Mutating a nanobody against a Micrococcales helix-turn-helix protein

The target is a helix-turn-helix protein from Micrococcales, possibly a single domain of it: MARSRVSDADREFGQHLGEYLRDVRTSAKLSAQQVAEASSLSIDTVRSIETGRIKAPSFFTVAHIASALGLGLDQIRDAIEVRQAGRRS

The starting nanobody, numbered sequentially along its chain: QVQLQESGGGLVQAGGSLRLSCAASGRTSSINRVAWFRQTPGKEREFVAAIIISNGKALYADSVKGRLTISRGNAKNTVSLQMNVLKPDDTAVYYCAALEILGNFAKHYWGQGTQVTVSS

Backbone model:
């Protein structure tokens, strides 16, 4: 079998990204629809990123969601790195 | 930790206006957003509006769009909710809430609430 088109590490990163964004959204008590509107994305795109169906979303897509959630990009990176290390603060 | 103090509630006739204020004190550097919720007896708290501290983006519940405006207040660490064209259905206790995000940790802090009563 050919090796996965997305490495295990990249797949894990995409999954943690989606999980983190969903956790922030739900902590903020926002619906996926509200984030979609605030980020100028479709609700399907927001949901697909949150579930990990889109494993490597574009930088611009992530930046729009980050803006809608009030997150810095370095904040997102740092949170994901903690999740990848198996640590949660 | 963060302490929140609401002010500006009161009694107003239908069609009138009120301005609510929320002052935050304590460790505020990690506050992501400030939101207003409202609650009537026997119901869960209802989202009204939020403002993201880093970029000033505001979000509103559909029920209040066009009548309520959330903004940063003039005083440091304050958020205002301008309430116009008030209706009896807007009668509720209004709570200020702050969402703190530190890494993967998120926590809400709540004020004690301020009563808004709109008479016909």
């Amino acid at each position: 079998m050919a090796r996965s088109r997305v490495s295990d590490a990249d797949r894990e990163f995409g999954q943690h990204l989606g999980e983190y964004l969903r956790d922030v959204r739900t902590s903020a008590k926002l619906s996926a629809q509200q984030v979609a509107e605030a980020s100028s994305l479709s609700i399907d795109t927001v949901r697909s990123i949150e579930t990990g169906r889109i494993k490597a979303p574009s930088f611009f897509t992530v930046a729009h969601i980050a803006s809608a959630l009030g997150l810095g990009l370095d904040q997102i990176r740092d949170a994901i790195e903690v999740r990848q290390a198996g640590r949660r603060s | 930790q963060v302490q929140l103090q609401e002010s500006g509630g009161g009694l107003v006739q239908a069609g009138g206006s009120l301005r609510l204020s929320c002052a935050a004190s304590g460790r505020t550097s990690s506050i992501n957003r400030v939101a207003w919720f409202r609650q009537t007896p026997g119901k869960e708290r209802e989202f009204v509006a939020a403002i993201i501290i880093s970029n000033g983006k505001a979000l509103y519940a559909d029920s209040v769009k066009g009548r309520l405006t959330i903004s940063r207040g003039n005083a440091k660490n304050t958020v205002s909710l301008q309430m116009n064209v008030l209706k009896p259905d807007d009668t509720a206790v209004y709570y200020c809430a702050a969402l703190e995000i530190l890494g993967n940790f998120a926590k809400h802090y709540w004020g004690q609430g301020t009563q808004v009563t709109v008479s016909s």

All structures and binding effects here are computed by a model, not measured.

1. What do E100D and A106F do together in the nanobody's CDR3? Result: The variant is far less likely to bind, by the model. Originally E100 has no steady target contact and A106 only grazes the target's S27. One mutation shortens an acidic side chain and the other adds a bulky ring, but with no reliable pose for the variant, neither can be singled out. The starting sequence remains the working design.

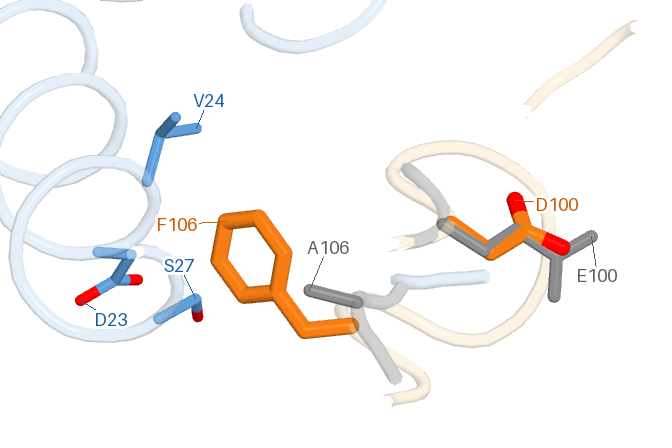
A106F and E100D laid onto the earlier design's pose near target D23, V24 and S27, with old side chains gray, new ones orange and target residues blue. Here and below, any dashes link polar atoms that lie close in one sampled model; the discussion ignores those that don't recur across predictions.

2. How does CDR3 respond to N104M with H108V? Result: Predicted binding is greatly reduced. The binder's N104 hydrogen-bonds to the target's R83 and the backbone of A79, packing against both, while H108 rests on target K29. Methionine and valine cannot offer comparable side-chain hydrogen bonds, which may be why the model cannot place the variant confidently. Neither mutation is kept.

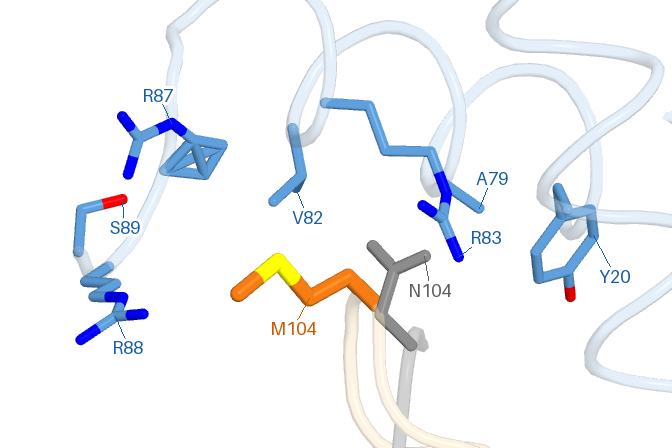
N104M near target Y20, A79, V82 and R83.

3. What about N104T alone? Result: This mutation is expected to reduce affinity sharply, and it is dropped. Again no dependable pose emerges. Threonine is polar, but it is shorter than asparagine and branches near the backbone, so it probably cannot bridge the target's A79 and R83 in the same way.

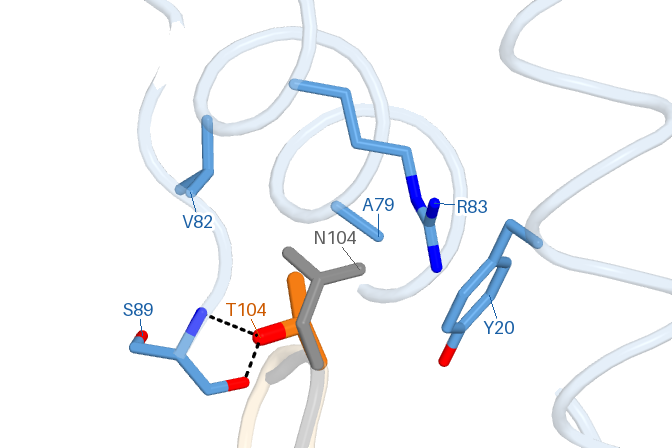
N104T near target Y20, A79, V82 and R83.

4. What comes of pairing V34T in CDR1 with S54R in CDR2? Result: Predicted binding is improved, and both mutations enter the working design. Binder position 34 has no steady target contact before or after. S54 only brushes the target's G70, whereas the longer R54 lies against L71 in the same loop. The binder also gains hydrogen bonds from R33 to the target's A28 backbone and from N55 to S67. Arginine's reach is a plausible cause, though this pair cannot separate it from an indirect effect of T34.

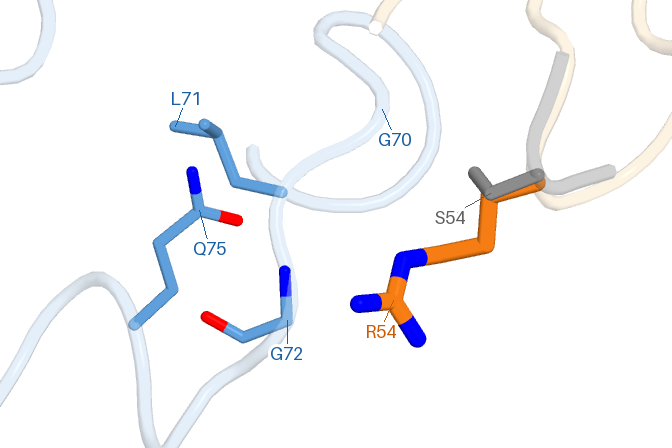
S54R near target G70, L71, G72 and Q75.

5. What happens with R33P in CDR1? Result: By the model, the variant is much less likely to bind, so R33 stays. The arginine packs against the target's A28 and hydrogen-bonds to its backbone. Proline has no hydrogen-bond donor and restricts the shape of the loop, and either could explain why no convincing pose is found.

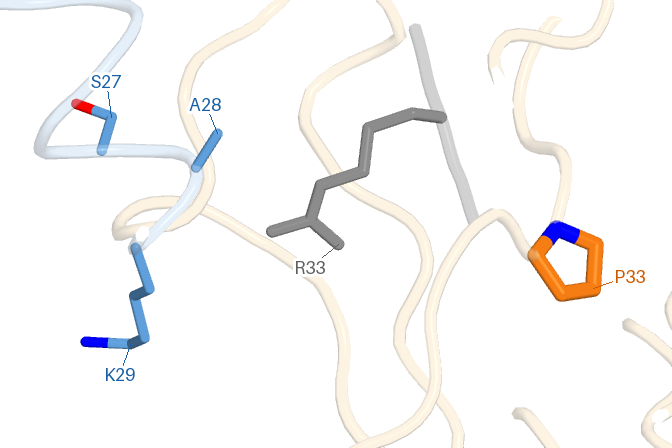
R33P laid onto the earlier design's pose near target S27, A28 and K29.

6. How does A106F fare as a single mutation in the working design? Result: It is expected to enhance affinity and is carried forward. Where alanine barely reaches the target's S27, phenylalanine spreads across Y20, D23, V24 and S27 on one face of a helix. Covering this surface apparently outweighs a lost contact between binder F47 and target L30. The result casts suspicion on E100D in variant 1, although that pair was tested on a different background.

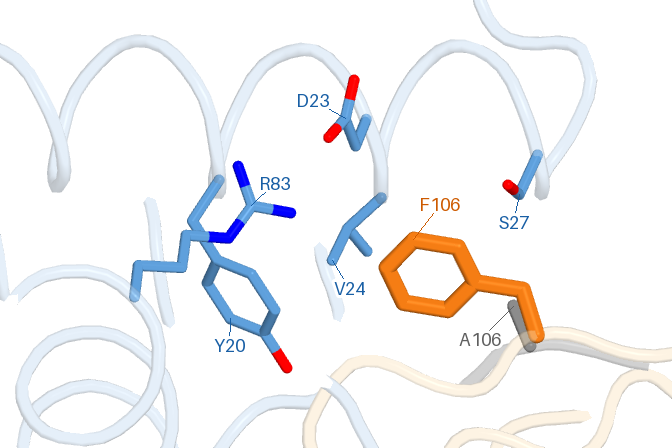
A106F near target Y20, D23, V24 and S27.

7. What is the effect of R54F in CDR2? Result: Predicted binding is reduced, and the working design keeps arginine. R54 packs against the target's L71, but F54 makes no steady contact. A long, flexible side chain may settle onto this loop more easily than a rigid ring does.

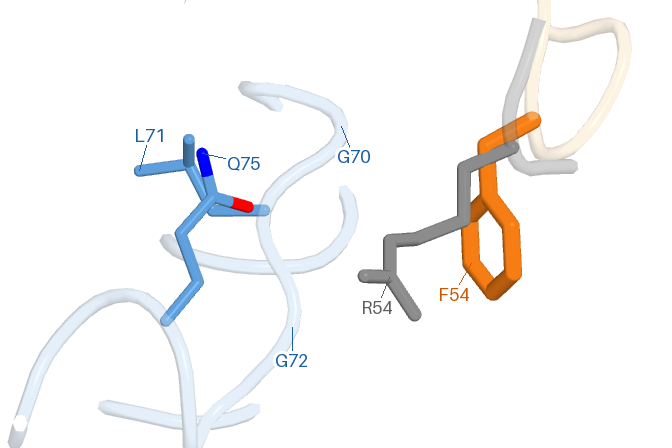
R54F near target G70, L71, G72 and Q75.

8. And if R54F is combined with N104E in CDR3? Result: The pair is expected to reduce affinity severely and is discarded. This time F54 does pack on the target's G70 and L71. E104 forms a salt bridge with target R83, but it gives up asparagine's hydrogen bonds, including the one to the A79 backbone, and sits near the like-charged D23. Binder I101 also loses touch with target V24. Since R54F alone costs less, N104E probably adds to the damage despite its salt bridge.

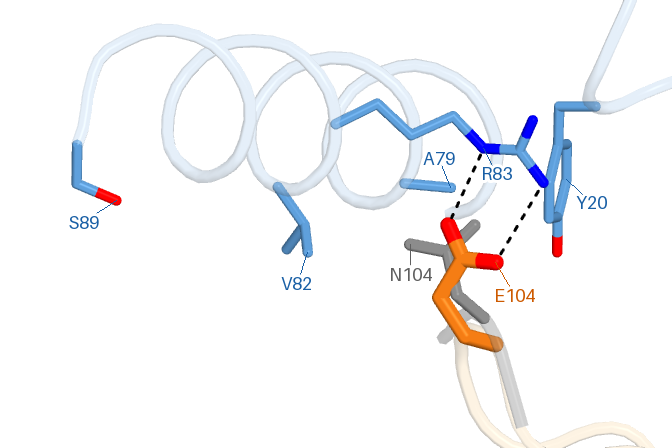
N104E near target Y20, A79, V82 and R83.

9. What follows from the neighboring CDR3 mutations I101F and L102N? Result: The model finds this variant less likely to bind, and neither is retained. F101 keeps isoleucine's contact with target V24 and also reaches L71, while position 102 remains without a steady partner. Some packing is gained elsewhere, but binder N32 loses its hydrogen bond to the target's L69 backbone, R33 stops packing on A28, and R54 leaves L71. The larger ring may nudge the other loops out of place, though L102N could contribute.

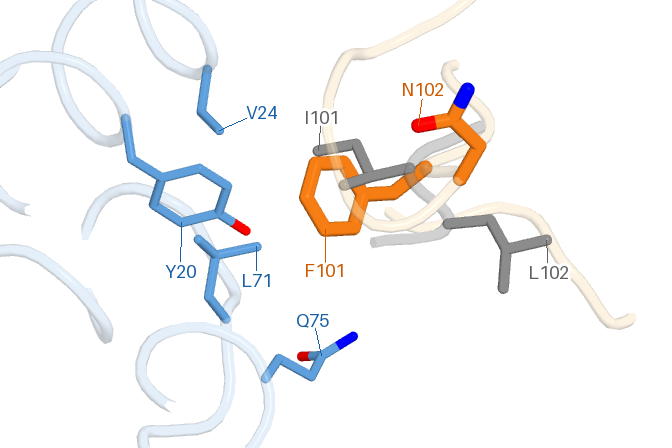
I101F and L102N near target Y20, V24, L71 and Q75.

10. What does L99V do in CDR3? Result: Predicted binding falls steeply, so leucine is kept. L99 packs against the target's S27 and A28, and the shorter valine reaches only A28. New contacts elsewhere, including a hydrogen bond from binder R33 to the target's V24 backbone, do not compensate. Leucine's length seems to matter for seating the loop on this helix.

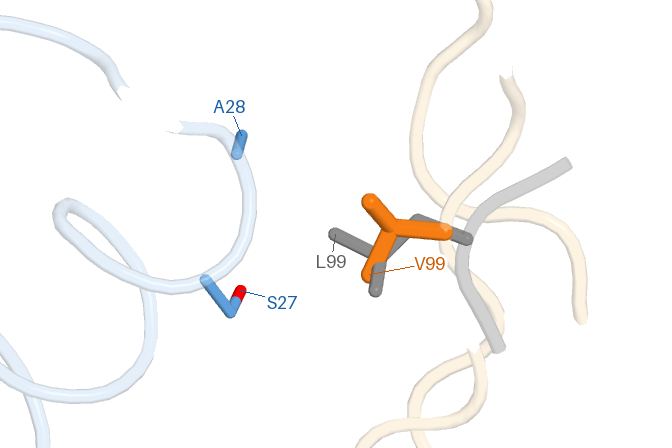
L99V near target S27 and A28.

11. How does F106T in CDR3 compare with the working design? Result: Affinity is expected to be reduced, and F106 stays. Threonine packs on the target's S27 and hydrogen-bonds to it, but leaves behind the ring's contacts with Y20, D23 and V24. Together with the earlier alanine, this suggests that broad coverage is worth more here than a local polar contact.

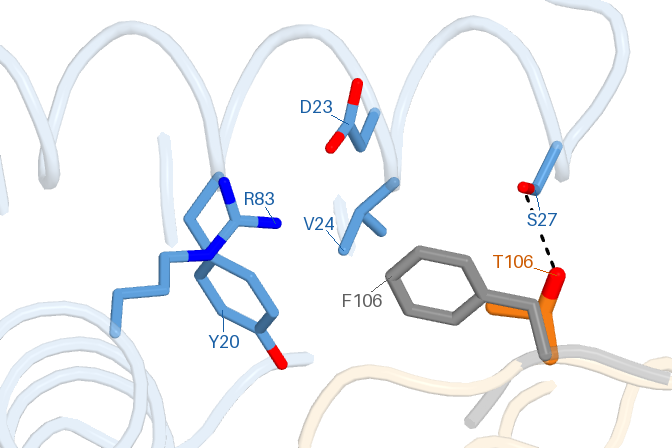
F106T near target Y20, D23, V24 and S27.

12. What does the model make of L99T in CDR3? Result: The variant is far less likely to bind, by the model, and is set aside. Threonine hardly touches the target's S27 and no longer packs on A28. Binder R33 finds new hydrogen bonds, but I52 and R54 lose their packing on target G70 and L71, and H108 loses a hydrogen bond to the S27 backbone. Valine and threonine are both short and branch near the backbone, so shape looks like the shared problem.

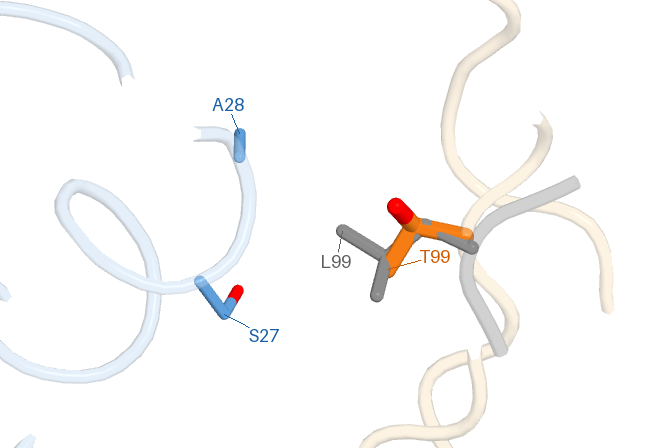
L99T near target S27 and A28.

13. What happens with L102I in CDR3? Result: Predicted binding is essentially unchanged, and the working design stays as it is. Neither leucine nor isoleucine contacts the target steadily. Packing shifts a little elsewhere, with binder I52 moving from target G70 to L69, for example. A conservative swap away from the interface seems to be tolerated.

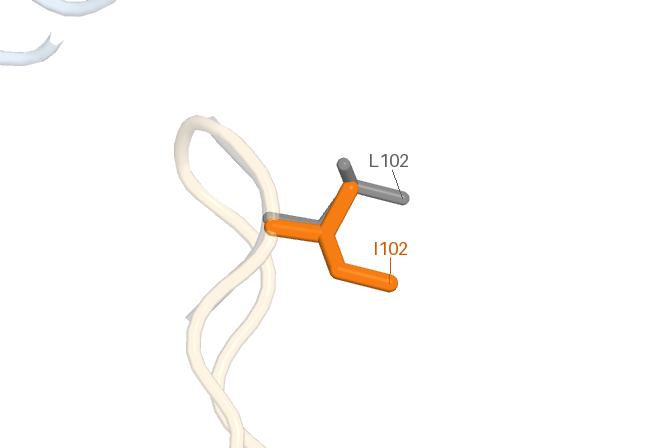
L102I, with no target residue close enough to be drawn.

14. How does CDR2 respond to I52T with R54I? Result: These mutations are expected to reduce affinity and are not adopted. I52 packs against the target's G70, which the smaller threonine only skims. I54 touches G70 in place of arginine's contact with L71. Thinner coverage of this loop is a plausible cause, even with new packing of binder R33 on target L30 and binder L59 on target Q34. How the cost divides between the mutations is unknown.

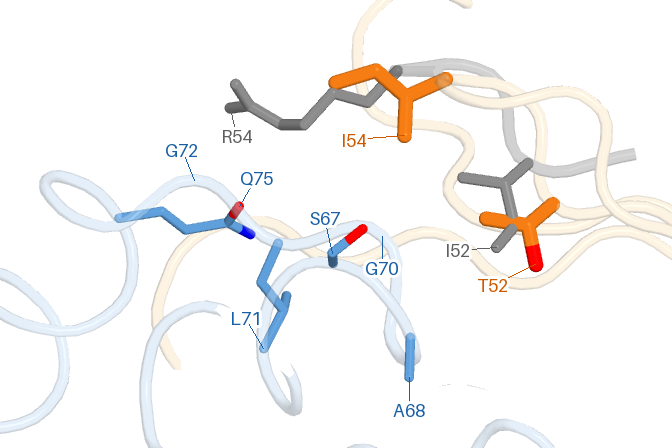
I52T and R54I near target S67, A68, G70 and L71.

15. What comes of N32R in CDR1 together with N104Y in CDR3? Result: Predicted binding is drastically reduced, and both asparagines are retained. N32 hydrogen-bonds to the target backbone at L69 and G70, while N104 bonds to the A79 backbone and R83. The replacements are much larger and may not fit these close polar arrangements, but the model offers no trustworthy pose to show which is responsible.

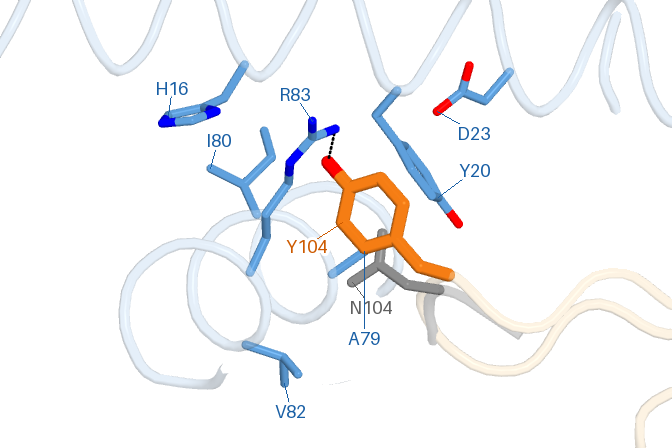
N104Y near target Y20, D23, A79 and R83.

16. What is the effect of I101M in CDR3? Result: The model makes this variant much less likely to bind, so I101 remains. Methionine still packs on target V24, so the local contact does not explain the drop. As in variant 9, some packing is gained elsewhere while binder N32 loses its bond to the target's L69 backbone, R33 its packing on A28, and R54 its contact with L71. The repeated pattern suggests that isoleucine's compact shape helps keep the neighboring loops in position.

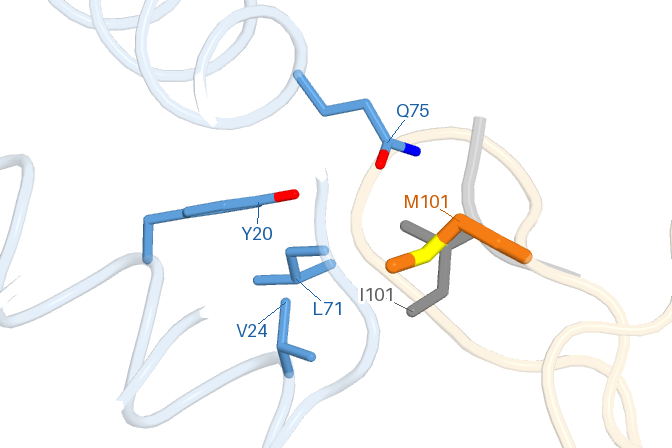
I101M near target Y20, V24, L71 and Q75.

17. What does H108W do in CDR3? Result: Predicted binding is improved, and the mutation joins the working design. At this stage H108 packs on the target's S27 and hydrogen-bonds to its backbone. Tryptophan preserves the hydrogen bond and packs instead against A28 and K29, where the helix gives way to a loop. It probably suits the site because it combines a ring NH donor with a larger nonpolar face.

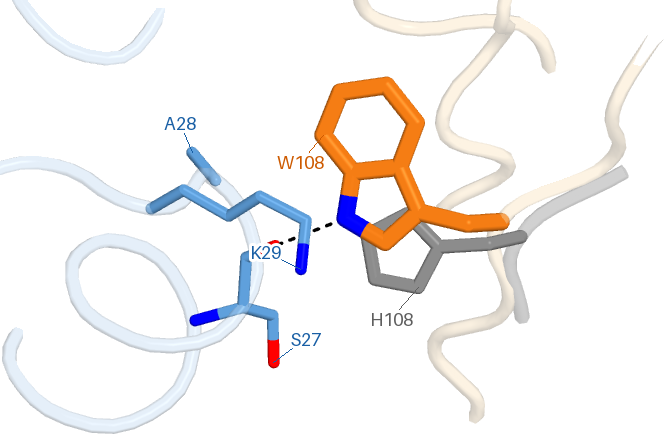
H108W near target S27, A28 and K29.

The best design overall carries V34T, S54R, A106F and H108W. It has a confidently modelled interface and is predicted to be far more likely to bind than the starting nanobody.

Its sequence is: QVQLQESGGGLVQAGGSLRLSCAASGRTSSINRTAWFRQTPGKEREFVAAIIIRNGKALYADSVKGRLTISRGNAKNTVSLQMNVLKPDDTAVYYCAALEILGNFFKWYWGQGTQVTVSS

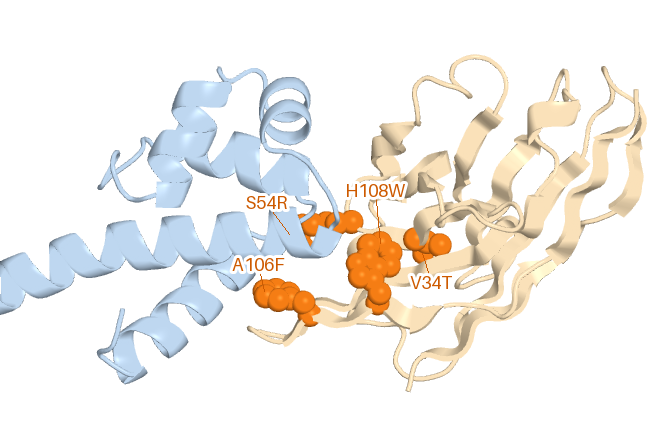
The whole final complex, with the target pale blue, the binder pale orange and the side chains that differ from the start shown as orange spheres.

What does this target want from a binder? The predictions favor broad, well-fitted packing along its helix from Y20 to A28. That means phenylalanine at binder position 106 and tryptophan at 108, with leucine at 99 against target A28 and isoleucine at 101 against V24. The backbone of binder G103 hydrogen-bonds to target Y20, and framework F37 rests on K29.

Around the target's S67 to L71, the predictions favor hydrogen-bond donors alongside side chains long enough to cover the loop. Binder N32, R33 and N55 bond to the target backbone and K57 to S67, while I52 and R54 pack on G70 and L71. At the target's A79 and R83, the preferred partner is a neutral asparagine at binder position 104, since every variant that replaces it has much lower predicted binding.

The predictions argue against short, branched side chains at binder position 99, small ones at 106, methionine at 101, phenylalanine at 54 and proline at 33. An acid at 104, near the target's D23, also looks unfavorable. A new salt bridge or hydrogen bond is no guarantee of better predicted binding when existing contacts are lost to make it.